Client: My target is a Streptomyces acetyltransferase: MGVAIRTAGEEDRELLVRLLDDAFQDDPVSGWVFPGAEYRRTTHHRLMGAFTDIVLAGGRIDVTEDGSACALWMSMPADDHGAGDPADDEGPARVRRAVDPENERVEMISRLTAGVHPTGRAHEYLWMIGVVPGRQGEGLGTALIDSVLERCDREGLPAYLEASSARSRLLYERLGFAPAHEPLQLPDGPRMWPMWREPRTP

The starting design is an 81-residue minibinder: MFSLYPYFRRFKNPATRRALKYLVYYTLAAAEAAEDLDDEDLADFQSDLLKEIMSELTPAEQAAFKKAFNLVHGDYDDYIR

Predicted starting complex, target first:
Amino acid sequence: MGVAIRTAGEEDRELLVRLLDDAFQDDPVSGWVFPGAEYRRTTHHRLMGAFTDIVLAGGRIDVTEDGSACALWMSMPADDHGAGDPADDEGPARVRRAVDPENERVEMISRLTAGVHPTGRAHEYLWMIGVVPGRQGEGLGTALIDSVLERCDREGLPAYLEASSARSRLLYERLGFAPAHEPLQLPDGPRMWPMWREPRTP
Amino acid sequence: MFSLYPYFRRFKNPATRRALKYLVYYTLAAAEAAEDLDDEDLADFQSDLLKEIMSELTPAEQAAFKKAFNLVHGDYDDYIR
């Protein structure tokens, strides 16, 4: 794949928020969190803004040079043996307040996905990957993923994600991901598929 | 394809982490049971499962479980029979 990819910075914030907001407008999980097209059109970008800010500060965002696709990654540590500030457990509530205090699903999804996320091993987490409508099927998503998976293989790191469709699940299986948990059925909503990839050794 | 969860590793409280695993367990088991049981049998199943879960949790984990349960499913006390 010959598409040019760069690491995004703070100067890319508005591009990334618009890209993610557009890419996920018709996504079943986004539709469950933001029911109703008008509500989603006017509010969904606030969540994409919160996620972009968090990952720019504490993770890594790769974006295609033409701004048509991006991937949001977080390096997840192994279990820290219980150290930490319990007040940090209120992060999902803070995001909910910034997006829409009345929208419980913003917080619900964070706690449900946390309940399936594997613990005990350091790994790379593909938090989000978005491709602008009309550019899907061109291999842009695979190109974004391959660069990080290549590093994972060199460093002996697993990778983790939650797939949102049967089609994307097949793509991830070809890249070496396998089921990590029973599918997560969101209440009155779609399913998500937790998937885990072991590094490939030479 | 993505998760909307920005703060997973910030759940540093072990009681919260264990409670959330049990929340997922309940959520999936109750959804499966709802496919096969009528309303009365489902309510009994849900109550029995919640009592079983609580018997496995410390008081701190029970508090964390109820907080998350109330958000996702509704008032815990309404489910106990």

How does it sit?

Consultant: The binder's N-terminus and first helix lie against target V29, F51, I54 and W127, and the following loop meets acidic target D80 and D89. Binder helices 2 and 4 cover the target helix bearing M108 and L112. All structures and outcomes here are computed, with no experimental confirmation.

Client: In the first trial, does K21->T + L71->N reduce the binder's hold?

Consultant: Yes, the predicted hold is greatly reduced, and no reliable pose emerges. Binder K21 only grazes the target, whereas L71 rests against target E104, E107 and M108. A polar asparagine may spoil that packing, though the two mutations aren't separated.

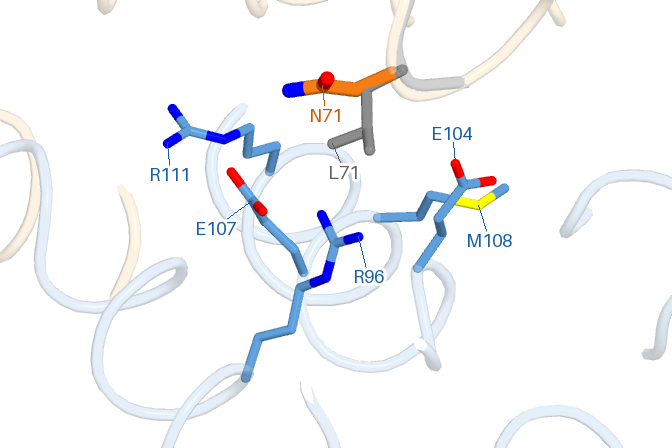
L71->N overlaid on the earlier pose, with the old side chain gray, the new one orange, and target E104, E107 and M108 blue. Each close-up shows one of several predicted models, with close polar atoms joined by dashes; the discussion ignores those that don't recur across predictions.

Client: N13->S: good idea or bad idea for binding?

Consultant: Good idea: predicted affinity rises, making this the best design so far. The loop residue keeps its backbone hydrogen bond to target D89 and adds contact with target G84 and P86. The smaller serine probably lets the loops nestle closer.

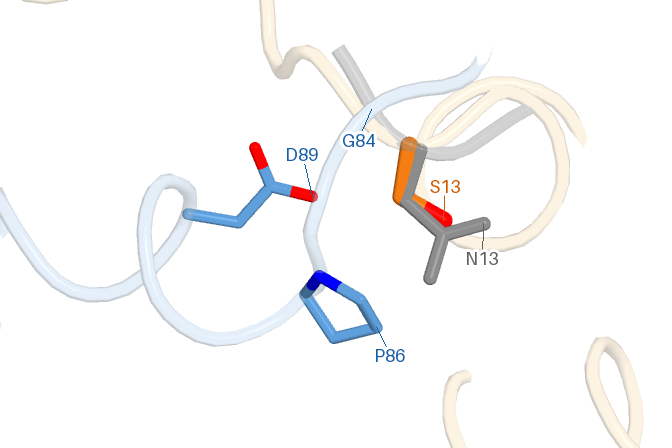
N13->S beside target G84, P86 and D89.

Client: Does K12->R + K21->L weaken the interaction?

Consultant: Yes, the modelled interaction weakens sharply. Binder K12 has a backbone hydrogen bond to target D89, and K21 brushes target G115 and T119. Arginine keeps the charge while leucine removes one, but without a dependable pose the cause is unclear.

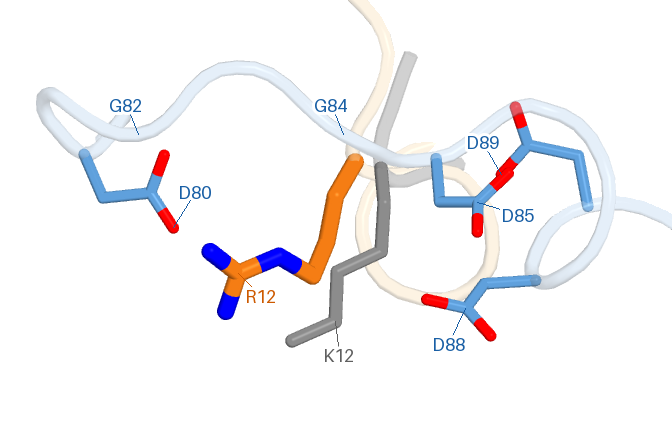
K12->R overlaid on the earlier pose, near target D80, D88 and D89.

Client: Does K21->R alone loosen the hold?

Consultant: Yes, the computed hold is reduced, so K21 stays. Arginine reaches from helix 2 to hydrogen-bond with target T119, which lysine hardly meets. That added contact doesn't explain the decline.

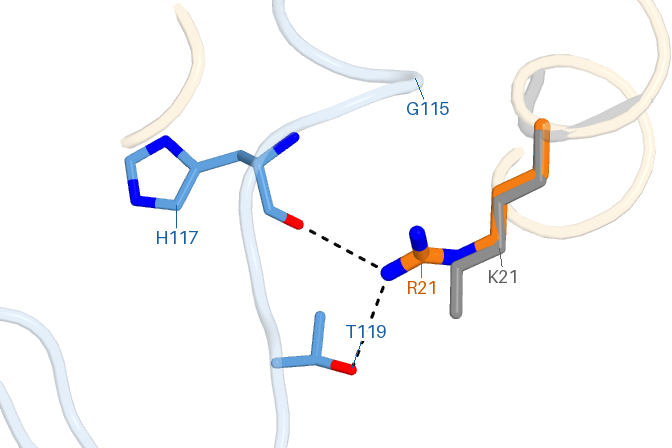
K21->R near target G115, H117 and T119.

Client: Is M1->W + V24->A a good idea or a bad one?

Consultant: A good one: expected affinity rises, and both carry forward. The binder's first residue trades target V29 for F24 and S164, keeping a backbone bond to target E162. In helix 2, alanine retains target G115 but gives up L112 and V116. The pose shifts: binder S3 gains a hydrogen bond to target T113, while binder S13 and T16 lose theirs to target D89. Either the broad tryptophan ring or the room left by alanine could be responsible.

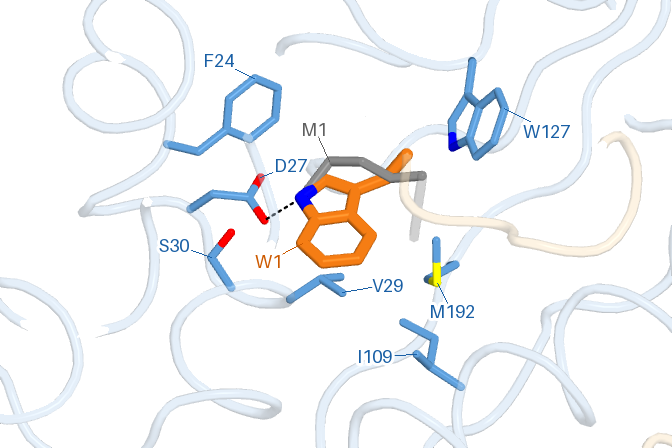
M1->W among target F24, V29 and W127.

Client: Does L23->Y + L28->I weaken the interaction?

Consultant: Yes, it is predicted to weaken severely, with no trustworthy pose. On helix 2, L23 lies against target L112, and L28 against target E182, P183 and Q185. A bulky tyrosine or a beta-branched isoleucine may fit poorly where leucine sits.

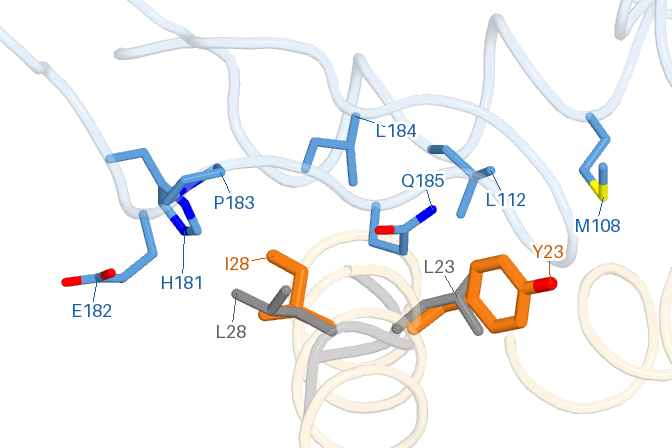
L23->Y + L28->I overlaid on the earlier pose, with target L112, E182, P183 and Q185.

Client: Does R9->Y + V72->F reduce the hold?

Consultant: Yes, the modelled hold falls steeply. Tyrosine keeps contact with target M76 but forfeits arginine's salt bridge to target D80. Phenylalanine adds target R111 to valine's contacts, yet binder L23 and T27 lose target L112. The lost charge pair or crowding by the larger ring could each contribute.

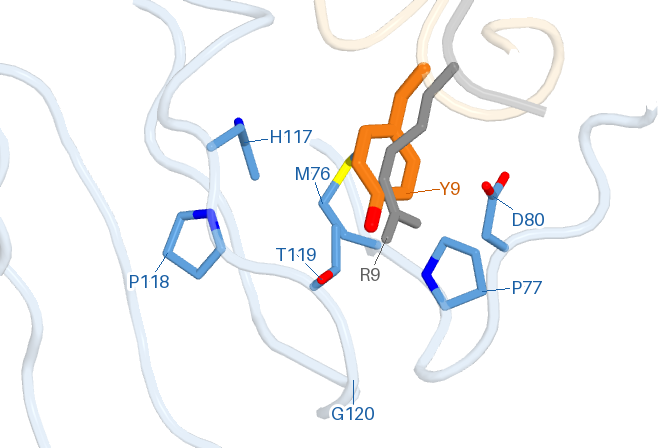
R9->Y near target M76, D80 and T119.

Client: A68->S: good or bad for binding?

Consultant: Bad; predicted binding drops a long way. Alanine in helix 4 just skims target R111, whereas serine hydrogen-bonds to it. Meanwhile, binder T27 and L28 lose target Q185, and binder F11 loses its backbone bond to target D85. Accommodating the hydroxyl may disturb the wider fit.

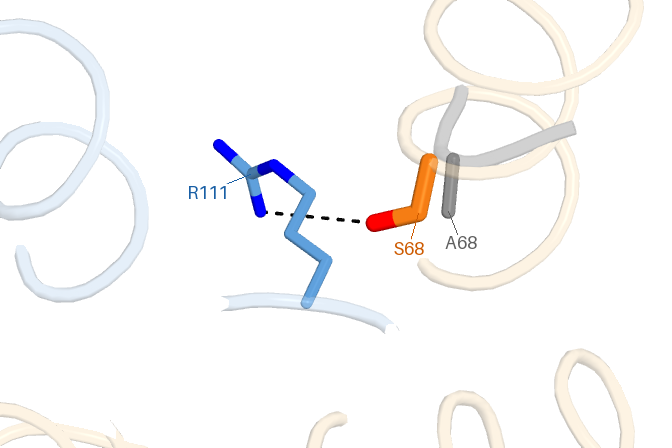
A68->S beside target R111.

Client: Does F11->Y + R17->W weaken the interaction?

Consultant: Yes, the computed interaction weakens. Binder position 11 exchanges its backbone bond to target D85 and contact with D88 for contact with D89. Tryptophan lies against target H81, A114 and T119, but lacks arginine's salt bridge to D80. The new aromatic surface apparently doesn't repay those losses.

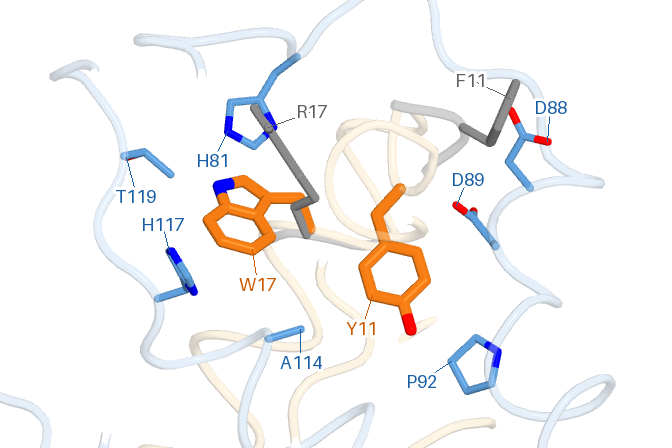
F11->Y + R17->W near target H81, D89, A114 and T119, with the old binder overlaid on the new pose.

Client: Does F2->E + K12->Y reduce the hold?

Consultant: No, the predicted hold becomes firmer, giving the best design so far. Binder F2 leaves a largely hydrophobic patch including target V29, M48 and F51, and glutamate finds no lasting partner. Where K12 only brushes the target, tyrosine settles against target D89, P92 and A114. The pose shifts, bringing binder Y5 to target A57 and binder F8 to target I54 and W127, while binder W1 loses target F24 and E162. The new aromatic packing plausibly outweighs the losses, but either mutation could drive the shift.

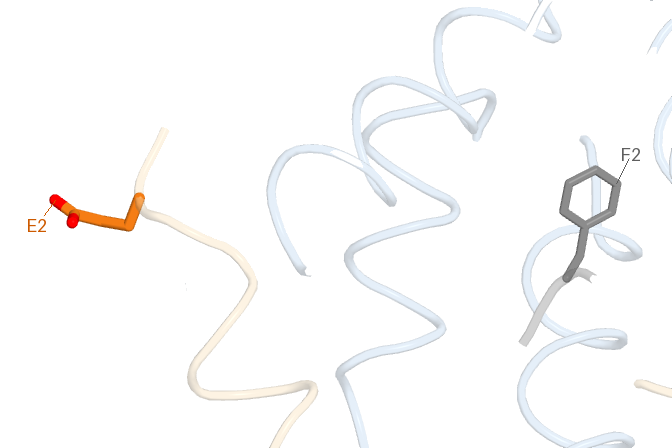
F2->E with the old binder overlaid on the new pose and no target residue close enough to draw.

Client: Y5->N + T27->S: good idea or bad?

Consultant: Bad idea; modelled binding drops. Binder Y5 covers target I54, A57 and G58. In a shifted pose, asparagine instead hydrogen-bonds to target T113 and H117, and binder F8 loses target I54. Serine keeps little of threonine's contact with target Q185. Both smaller side chains seem to surrender useful packing.

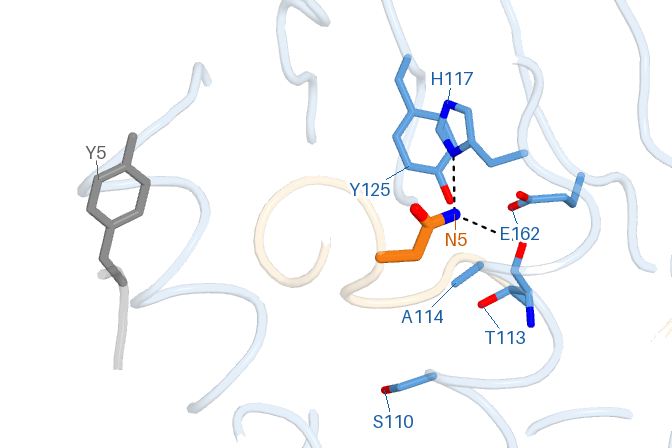
Y5->N near target T113, A114 and H117, with the old binder overlaid on the new pose.

Client: Does E35->G weaken the interaction?

Consultant: Yes, a large weakening is predicted. Binder E35 forms a salt bridge with target R191, while glycine makes no stable contact. Binder S13 also loses its bonds to target D89. The charge pair probably anchors helix 2, and glycine may loosen the helix itself.

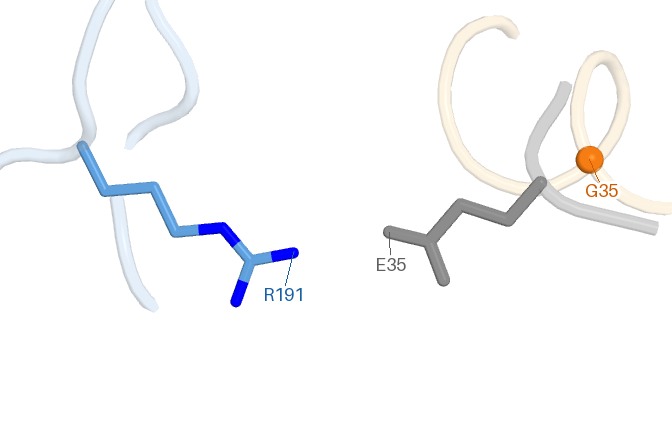
E35->G beside target R191.

Client: Does T27->F + V72->L loosen the hold?

Consultant: Yes, the expected hold is much reduced. Phenylalanine keeps target Q185 and adds L112 and P187, the same two that binder position 72 loses as it picks up target R111. The pose shifts, and binder F8 leaves target I54 and W127. Extra bulk may lever helix 1 out of place.

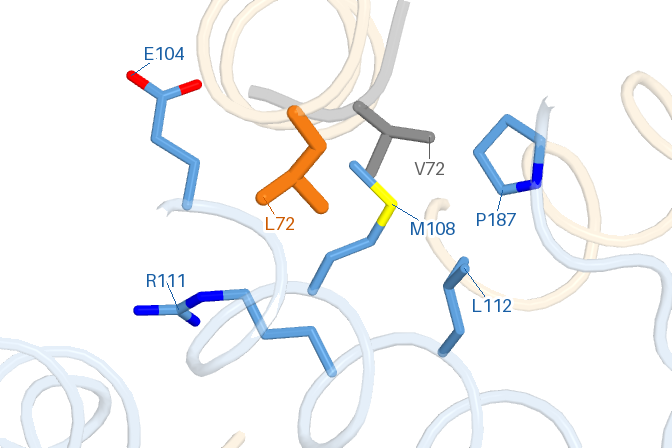
V72->L among target M108, R111, L112 and P187.

Client: Is F11->K + L71->S good or bad for binding?

Consultant: Bad; computed binding drops heavily, leaving no credible pose. Binder F11 now merely grazes target D89, while L71 still rests on target E104, E107 and M108. As in the first trial, I suspect the polar replacement for leucine, though neither trial isolates it.

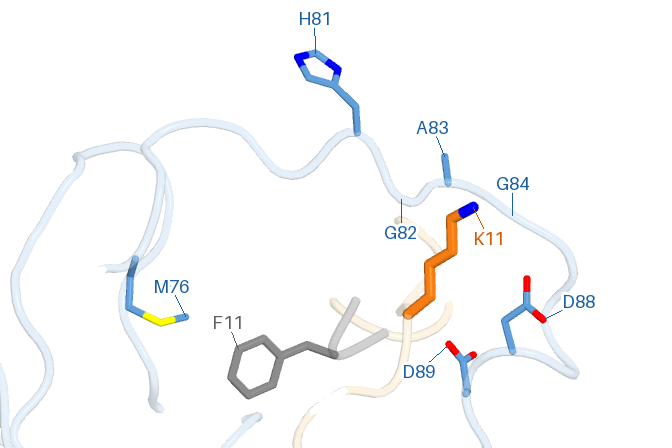
F11->K overlaid on the earlier pose, near target G84, D88 and D89.

Client: Does Y12->L + S13->E weaken the interaction?

Consultant: Yes, the predicted interaction is far weaker, and its pose is uncertain. Leucine removes the ring lying against target D89, P92 and A114. Glutamate replaces a serine that hydrogen-bonds to target D89, so two negative charges may now repel.

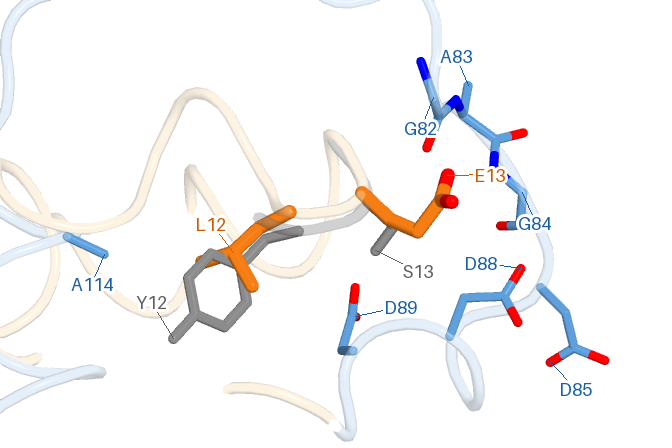
Y12->L + S13->E overlaid on the earlier pose, near target D88, D89 and A114.

Client: Does T16->R reduce the hold?

Consultant: Yes, the modelled hold is greatly reduced. Binder T16 again touches and hydrogen-bonds to target D89. Arginine makes a salt bridge there, but the pose shifts, and binder Y5, F8 and Y12 lose target A57, I54 and P92, respectively. The charge suits the site, but the side chain is probably too long.

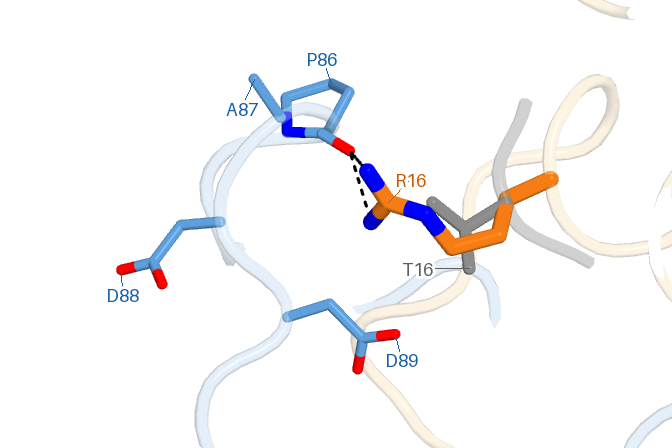
T16->R near target P86, D88 and D89.

Client: Which design is best overall?

Consultant: The one carrying M1->W + F2->E + K12->Y + N13->S + V24->A. It has a confidently modelled interface and is predicted to bind far better than the start: WESLYPYFRRFYSPATRRALKYLAYYTLAAAEAAEDLDDEDLADFQSDLLKEIMSELTPAEQAAFKKAFNLVHGDYDDYIR

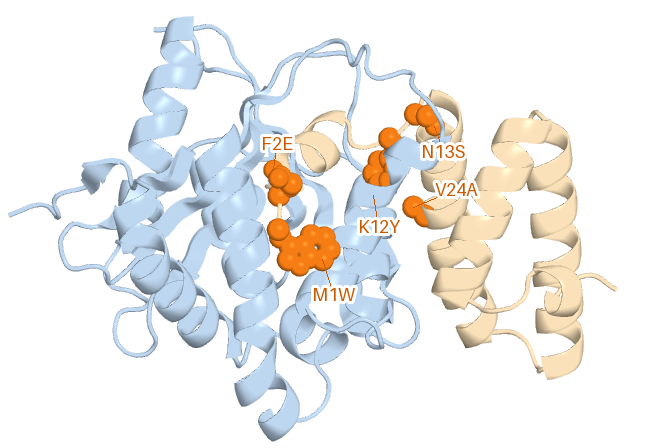
The final complex, with the target pale blue, the binder pale orange, and side chains that differ from the start as orange spheres.

Client: What does this target want from a binder?

Consultant: The predictions favor aromatics at binder positions 5 and 8 against target I54, and at 12 against target P92 and A114. Beside target D89, they favor small hydrogen-bonding side chains, binder S13 and T16. Binder L23, L71 and V72 supply aliphatic packing around target M108 and L112, while binder T27 and L28 meet target Q185. Binder R17, E35 and K67 pair with target D80, R191 and E90, respectively, with the clearest evidence for E35.

The predictions argue against long or acidic residues beside target D89, extra bulk at binder position 72 and polar replacements at 71, although much of that rests on paired mutations. An added polar bond is no guarantee either: binder R21, S68 and R16 each make one, and each lowers predicted binding.